User: The target is 4-carboxymuconolactone decarboxylase from Burkholderiales: MNDEQYAKGLATRRQVMGEDFVARALGGATEFTRPMQDYITHNAWGDVWQRPGLDLKTRSLITVAMLTALGKQHELKGHVRGALNNGATVAEIQEVLLHASIYCGVPTAVEAFRSAAEVVDAPPA

The starting antibody Fv, numbered sequentially along each chain, is: VH: EVQLVESGGGLVQPGGSLRLSCAASGFTVSESFMHWVRQAPGKGLEWVGALVSPTTTFYNSNLKSRFTISRDTSKNTVYLQMNSLRAEDTAVYYCARLSVNTNQYSKDYWGQGTLVTVSS VL: DIQMTQSPSSLSASVGDRVTITCRASESFNNLLSWYQQKPGKAPKLLIYNAKNLESGVPSRFSGSGSGTDFTLTISSLQPEDFATYYCKQDFLLPYTFGQGTKVEIK

The two are predicted to dock like this:
Amino acid sequence: MNDEQYAKGLATRRQVMGEDFVARALGGATEFTRPMQDYITHNAWGDVWQRPGLDLKTRSLITVAMLTALGKQHELKGHVRGALNNGATVAEIQEVLLHASIYCGVPTAVEAFRSAAEVVDAPPA
Amino acid sequence: EVQLVESGGGLVQPGGSLRLSCAASGFTVSESFMHWVRQAPGKGLEWVGALVSPTTTFYNSNLKSRFTISRDTSKNTVYLQMNSLRAEDTAVYYCARLSVNTNQYSKDYWGQGTLVTVSS
Amino acid sequence: DIQMTQSPSSLSASVGDRVTITCRASESFNNLLSWYQQKPGKAPKLLIYNAKNLESGVPSRFSGSGSGTDFTLTISSLQPEDFATYYCKQDFLLPYTFGQGTKVEIK
């Protein structure tokens, strides 16, 4: 694993998702789950999220949309906070979820709204 | 209330070893990036290292072969193992929880520091 | 590693003066930069995070500015309690690095 790529990935992951979120994710890793956490930091954050073709805010909004479609509510809540950290507005997140209702179905979008509301209605830590 | 209390400092001869402890209360050490920062008398602050995960630590490039950071979650304690100590390692060593990377809120917690003196 | 070069290393000023301290990074990074105040015998105290954001409880005479490689701490009207040493720290890339410090003394 490239130590420099990992370090840059960790820096971006912390900036986007928040220091405490990342610390809990990495600190909660077990021997079984650690390879996945290393892979996420190194490859998602250290490679794909480093690419200049989209800014961090756009990448966060896209991630919110994809997690909504996949029904991954725990991951969705983290990335809603990440989008806000990257300068997305509550209105922009609302628009992403409304858009998802057309292409992923109303029940999927309603569930995502419920999860996102928990983050949007709570002040940052 | 978050508190960090360092201990284990003292006088040690060059080439010796010493283990510092940082006992935390008010939060769980495994849920935070825990840092060590040192300051030689009359000098500036120098970042020593951070424990990022159970198996991942980052160190000041000049120190990483001699210093090891670890933790014991059952005791809610972080350690700094210092080996092959040199006179230039004489410093006050601080343990810190540094959460300054949030976009809207930041909370720093620092211990009181523990003095390590390396001299003949 | 990102190196932080802080200037000046010391300055003398009178109560009421405007004081400006700068940090320059060896490479551009996102604005994860903190400013600390330290008084003798005490742990550092966070003043500014994310380059520009004032920490809770810090007087509004303190402000931070800058981006990329150049960052500035400004004290708009120096008070007696502001005589201390000030440090910048880049929080973006581990290993973290501090500037070498600026001692602000009574003229």
């Amino acid at each position: 694993m490239n130590d420099e790529q990992y370090a840059k990935g960790l820096a971006t992951r912390r900036q986007v998702m928040g220091e405490d979120f990342v610390a809990r994710a990495l600190g909660g890793a077990t021997e079984f789950t650690r390879p996945m956490q290393d892979y996420i930091t190194h490859n998602a954050w250290g490679d794909v999220w480093q690419r200049p073709g989209l800014d961090l805010k756009t990448r966060s909004l896209i991630t919110v949309a994809m997690l909504t479609a996949l029904g991954k509510q725990h991951e969705l809540k983290g990335h809603v906070r990440g989008a806000l950290n990257n300068g997305a507005t509550v209105a922009e997140i609302q628009e992403v979820l409304l858009h998802a209702s057309i292409y992923c179905g109303v029940p999927t979008a309603v569930e995502a709204f419920r999860s996102a509301a928990e983050v949007v209605d709570a002040p940052p830590a | 209330e978050v508190q960090l209390v360092e201990s284990g400092g003292g006088l040690v001869q060059p080439g010796g070893s010493l283990r510092l402890s940082c006992a935390a209360s008010g939060f769980t050490v495994s849920e935070s990036f825990m840092h060590w920062v040192r300051q030689a008398p009359g000098k500036g602050l120098e970042w020593v290292g951070a424990l990022v995960s159970p198996t991942t630590t980052f160190y000041n490039s000049n120190l990483k072969s001699r210093f090891t950071i670890s933790r014991d979650t059952s005791k809610n304690t972080v350690y700094l193992q210092m080996n092959s100590l040199r006179a230039e390692d004489t410093a006050v060593y601080y343990c810190a929880r540094l959460s300054v990377n949030t976009n809207q809120y930041s909370k720093d917690y620092w211990g009181q520091g523990t003095l390590v003196t390396v001299s003949s | 590693d990102i190196q932080m070069t802080q200037s000046p290393s010391s300055l003398s000023a009178s109560v009421g003066d405007r004081v400006t301290i700068t940090c320059r990074a060896s490479e551009s990074f996102n604005n994860l930069l903190s400013w600390y105040q330290q008084k003798p015998g005490k742990a550092p105290k966070l003043l500014i995070y994310n380059a520009k954001n004032l920490e809770s409880g810090v007087p509004s005479r303190f402000s931070g500015s800058g981006s990329g490689t150049d960052f500035t701490l400004t004290i708009s009207s120096l008070q007696p309690e502001d005589f201390a040493t000030y440090y910048c720290k880049q929080d973006f890339l581990l290993p973290y690095t501090f500037g070498q410090g600026t001692k602000v003394e009574i003229k």

All structures and binding effects here are computed predictions, not laboratory measurements.

Heavy-chain Asn101 in CDR-H3 grazes target Glu19. Is predicted binding stronger or weaker with N101E?

Expert: Neither; about equal. Glutamate also only grazes Glu19, perhaps too lightly for the like charges to matter. The starting design remains the running best.

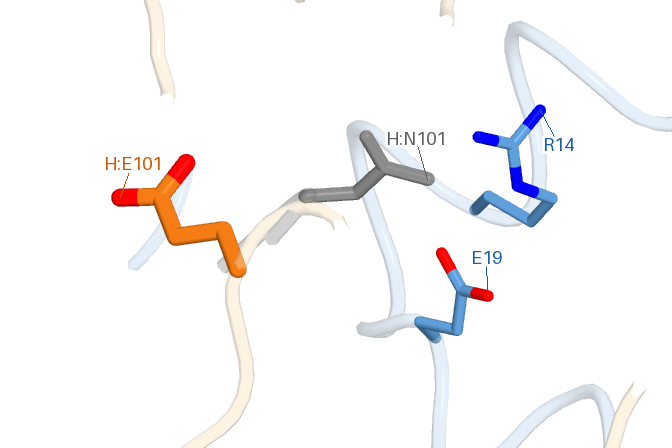
Heavy-chain N101E with target Arg14 and Glu19, showing the old side chain in gray, the new in orange and target residues in blue. Each close-up shows one of several predicted models, with close polar atoms joined by dashes; a bond that most other predictions lack is treated as absent in the text.

User: Heavy-chain Gln104 in CDR-H3 rests against target Pro124. Would the Q104K mutant improve on the running best?

Expert: No, it's predicted to be a lateral change. Lysine finds no lasting contact, and heavy-chain Arg97 loses its salt bridge to target Asp20, suggesting that neither interaction is essential.

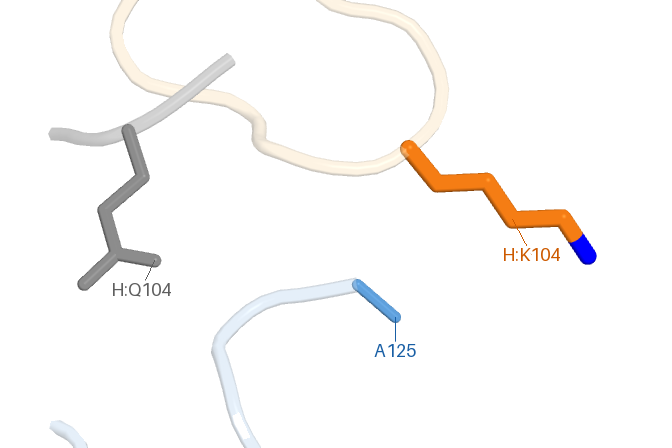
Heavy-chain Q104K with target Ala125, the old binder overlaid on the new pose.

User: Heavy-chain Glu31 in CDR-H1 lies against target Arg24. Evaluate the effect of E31D on affinity.

Expert: No discernible effect is predicted. The shorter acid still reaches Arg24, which may be enough, although the salt bridge from heavy-chain Arg97 again disappears.

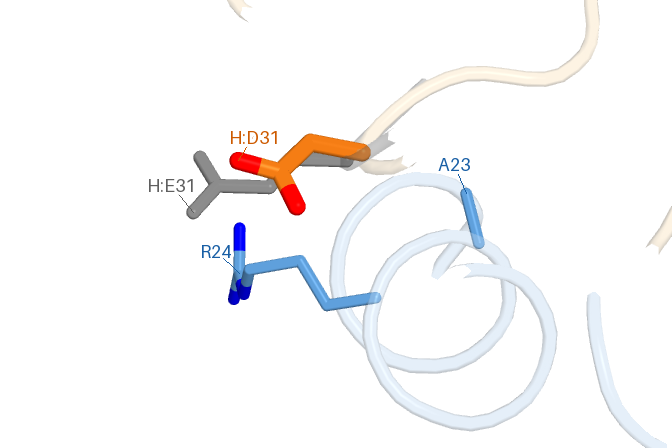
Heavy-chain E31D with target Ala23 and Arg24.

User: Light-chain Leu93 in CDR-L3 sits against Ala7 and Lys8 on a target helix. Does the L93W mutant bind more strongly or more weakly?

Expert: Far more weakly, by prediction. The mutant has no reliable placement on the target. The bulky indole may not fit where leucine meets the helix.

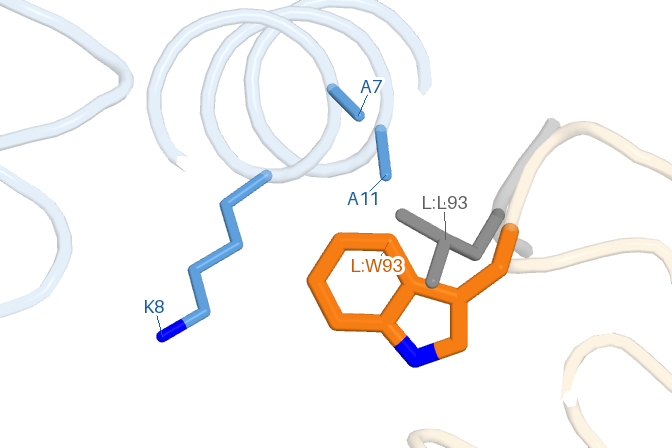
Light-chain L93W with target Ala7, Lys8 and Ala11.

User: Would replacing that same leucine with arginine, light-chain L93R, improve our hit?

Expert: No, a predicted setback, again without a dependable pose. A positive charge near target Lys8 may be unwelcome, and both replacements suggest that this spot prefers a modestly sized hydrophobic residue.

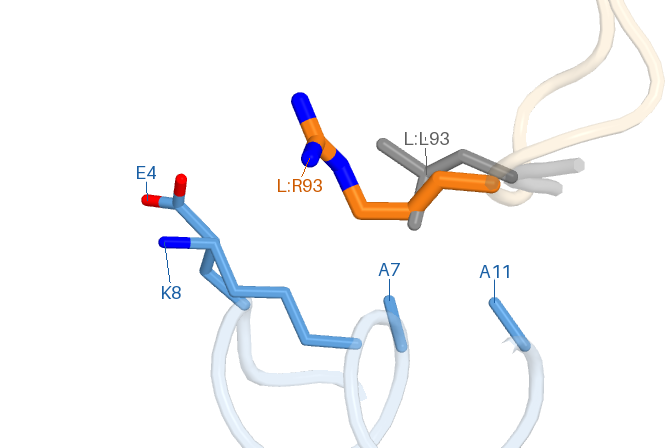
Light-chain L93R with target Glu4, Ala7, Lys8 and Ala11.

User: Heavy-chain Leu98 in CDR-H3 just brushes target Glu19. How does L98F affect affinity?

Expert: Predicted affinity increases, and this mutant becomes the running best. Phenylalanine itself makes no consistent target contact, but heavy-chain Asn101 gains a hydrogen bond to the backbone of target Arg14, while heavy-chain Arg97 loses its salt bridge. The ring may help indirectly by shaping the loop.

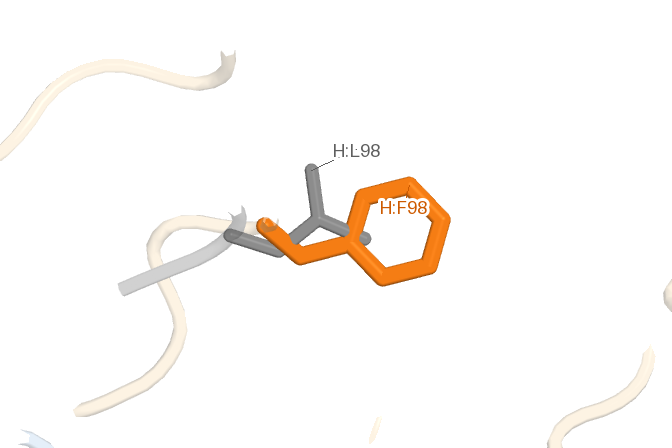
Heavy-chain L98F, with no target residue near enough to draw.

User: With L98F carried forward, heavy-chain Tyr105 in CDR-H3 skims target Ala125. Is binding stronger or weaker with Y105P?

Expert: Neither; it is modelled as about equal, so tyrosine stays. Proline has no stable target contact, while light-chain Tyr96 settles against target Arg14. The ring at heavy-chain position 105 apparently contributes little.

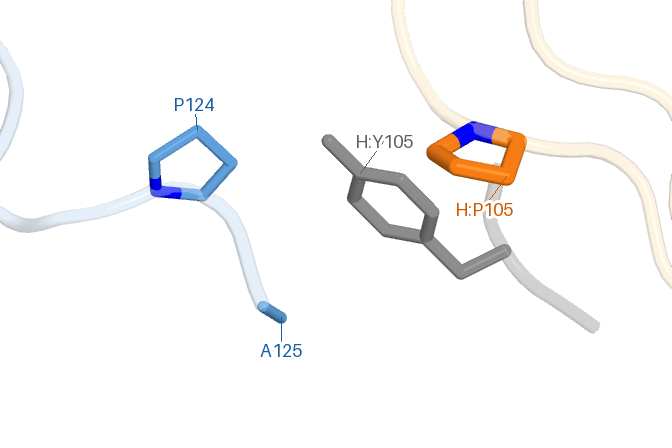
Heavy-chain Y105P with target Pro124 and Ala125.

User: Heavy-chain Phe33 in CDR-H1 nestles among target Arg14, Glu19, Val22, Ala23 and Leu26. Would swapping the running best for the F33Y mutant help?

Expert: No, a large predicted setback, with no trustworthy pose. Tyrosine adds only a hydroxyl, but this snug, partly hydrophobic site may offer it neither room nor a hydrogen-bond partner.

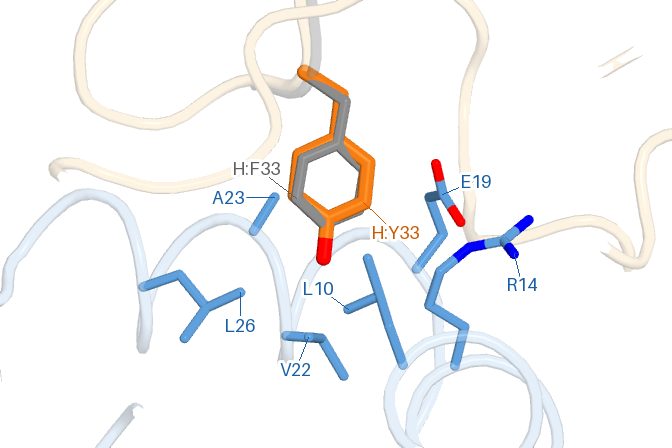
Heavy-chain F33Y overlaid on the earlier pose, with target Leu10, Arg14, Glu19, Val22, Ala23 and Leu26.

User: Light-chain Leu32 in CDR-L1 scarcely reaches target Arg14. Evaluate the effect of L32W on affinity.

Expert: Computed affinity increases, and the edit joins L98F in the running best. Tryptophan lies against target Arg14 and Gln15, and its broad ring probably covers these long side chains better than leucine can. Light-chain Phe92 also gains contact with Gln15, and heavy-chain framework residue Arg71 hydrogen-bonds to the backbone of target Gly27. Hydrogen bonds from heavy-chain Asn101 to Arg14 and light-chain Asn30 to Gln15 are lost.

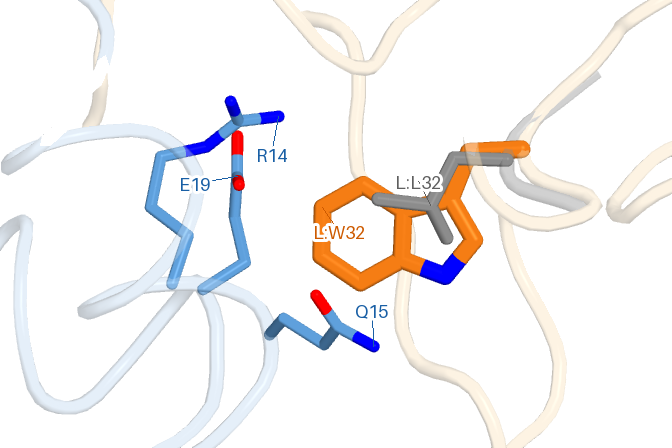
Light-chain L32W with target Arg14, Gln15 and Glu19.

User: Heavy-chain Glu31 still leans on target Arg24. Pick the word for the E31N mutant's binding: stronger or weaker?

Expert: Neither; the prediction is about equal, so glutamate stays. Asparagine keeps the Arg24 contact, though heavy-chain Thr55 loses its hydrogen bond to target Arg34. Together with E31D, this suggests that neither exact length nor negative charge is crucial here.

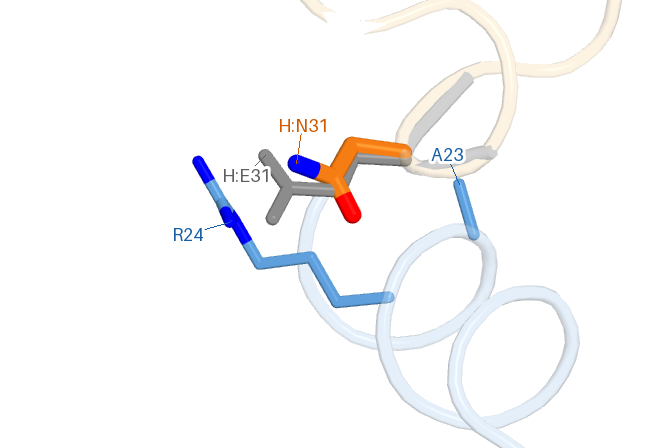
Heavy-chain E31N with target Ala23 and Arg24.

User: Light-chain Phe92 in CDR-L3 touches target Ala11 and Gln15, and its backbone hydrogen-bonds to target Arg14. Would F92L improve our hit?

Expert: No, a setback is predicted. Leucine preserves the backbone bond and the Ala11 contact but loses Gln15, so the ring's extra reach probably matters.

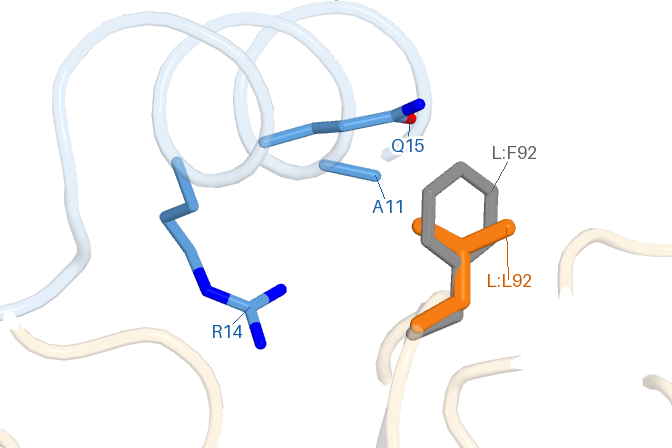
Light-chain F92L with target Ala11, Arg14 and Gln15.

User: Heavy-chain Asn101 now lightly touches target Gly18 and Glu19. What does N101E do to affinity in this running best?

Expert: Predicted affinity decreases sharply. The pose shifts, leaving glutamate brushing target Arg14 and Ala23. Heavy-chain Phe33 trades target Arg14 and Glu19 for Leu10, and heavy-chain Glu31 leaves target Arg24. The same edit is neutral in the starting design, so the retained edits may leave the loop less able to accommodate an acid near Glu19.

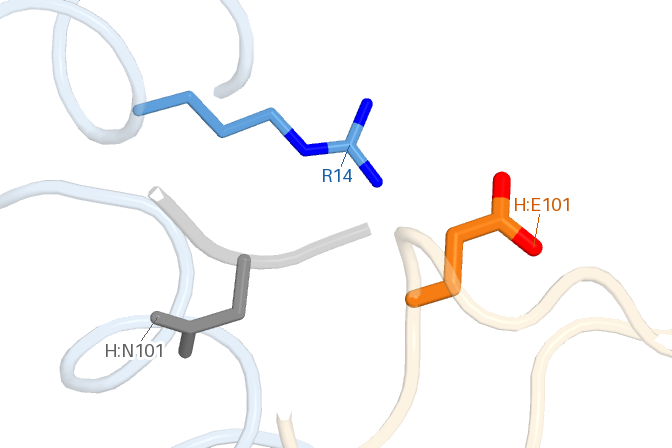
Heavy-chain N101E with target Arg14, the old binder overlaid on the new pose.

User: Heavy-chain Thr56 in CDR-H2 rests on target Tyr6. Is binding stronger or weaker with T56L?

Expert: Weaker, as modelled. Leucine still meets Tyr6, but neighboring heavy-chain Thr55 loses its hydrogen bond to target Arg34. E31N loses that bond without penalty, so the contacts don't fully explain the drop.

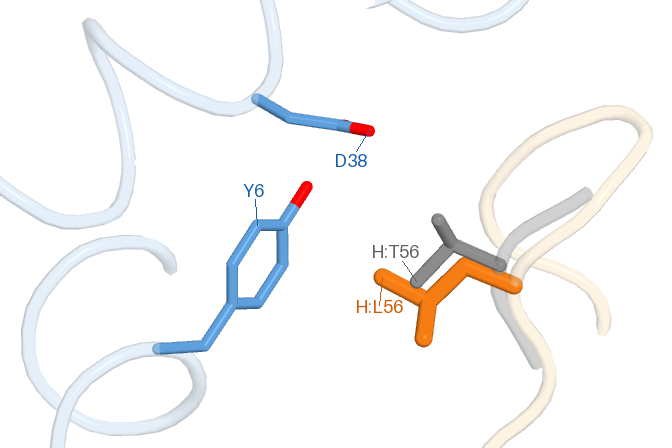
Heavy-chain T56L with target Tyr6 and Asp38.

User: Heavy-chain Thr102 in CDR-H3 makes glancing contact with target Asn85. Would switching to the T102K mutant be an improvement?

Expert: No, a lateral change is expected, and threonine stays. Lysine has no steady partner, while heavy-chain Val100 gains contact with target Glu19. The edited position seems peripheral.

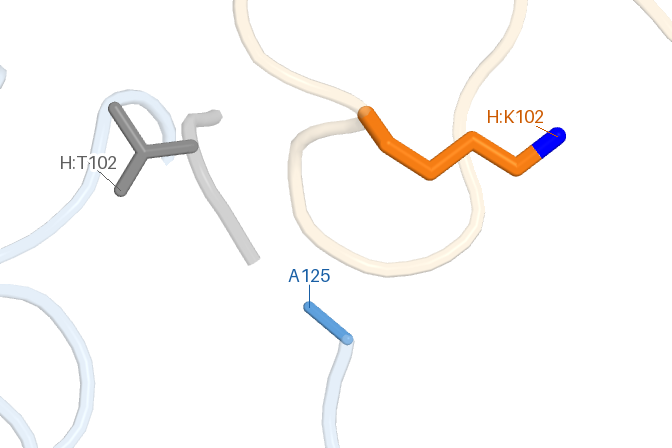
Heavy-chain T102K with target Ala125, the old binder overlaid on the new pose.

User: Heavy-chain Phe33 now contacts target Arg14, Glu19, Val22 and Ala23. Evaluate the effect of F33N on affinity.

Expert: Predicted affinity decreases greatly, and no convincing pose emerges. Small, polar asparagine probably cannot replace the ring's packing. Taken with F33Y, this points to a need for both phenylalanine's shape and its nonpolar character.

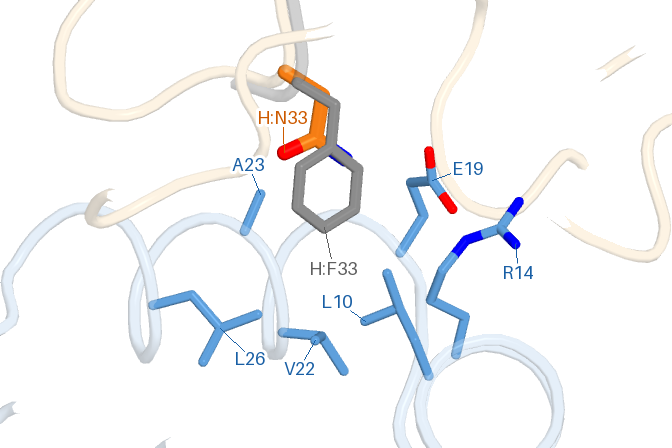
Heavy-chain F33N overlaid on the earlier pose, with target Leu10, Arg14, Glu19, Val22, Ala23 and Leu26.

User: Which design is best overall?

Expert: The one carrying heavy-chain L98F and light-chain L32W. It is predicted to bind far better than the start, with moderate confidence in its interface: VH: EVQLVESGGGLVQPGGSLRLSCAASGFTVSESFMHWVRQAPGKGLEWVGALVSPTTTFYNSNLKSRFTISRDTSKNTVYLQMNSLRAEDTAVYYCARFSVNTNQYSKDYWGQGTLVTVSS VL: DIQMTQSPSSLSASVGDRVTITCRASESFNNWLSWYQQKPGKAPKLLIYNAKNLESGVPSRFSGSGSGTDFTLTISSLQPEDFATYYCKQDFLLPYTFGQGTKVEIK

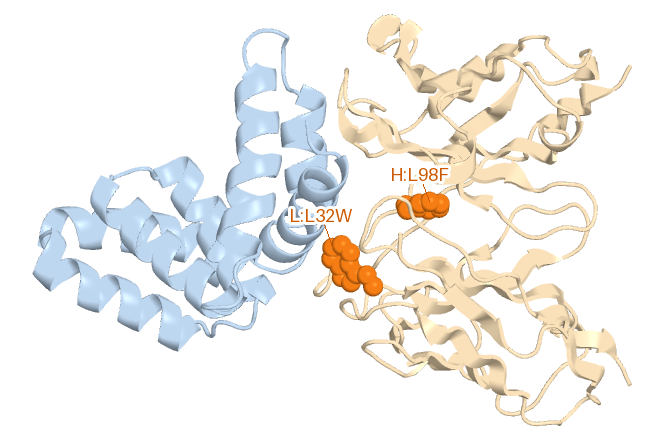
The whole final complex, with the target pale blue, the binder pale orange and side chains that differ from the start as orange spheres.

User: What does this target want from a binder?

Expert: The predictions favor aromatic and hydrophobic packing on its helices: phenylalanine at heavy-chain 33, tryptophan at light-chain 32, phenylalanine at light-chain 92 and leucine at light-chain 93. Target Arg14 is a hub, hydrogen-bonding to light-chain Tyr96 and the backbones of light-chain Asp91 and Phe92. They also favor phenylalanine at heavy-chain 98, possibly as loop support, and threonine over leucine at heavy-chain 56.

Heavy-chain positions 31, 102, 104 and 105 tolerate the replacements tried. The predictions argue against polar groups at heavy-chain 33, great bulk or positive charge at light-chain 93, removing the ring at light-chain 92, and glutamate at heavy-chain 101 once both retained edits are present.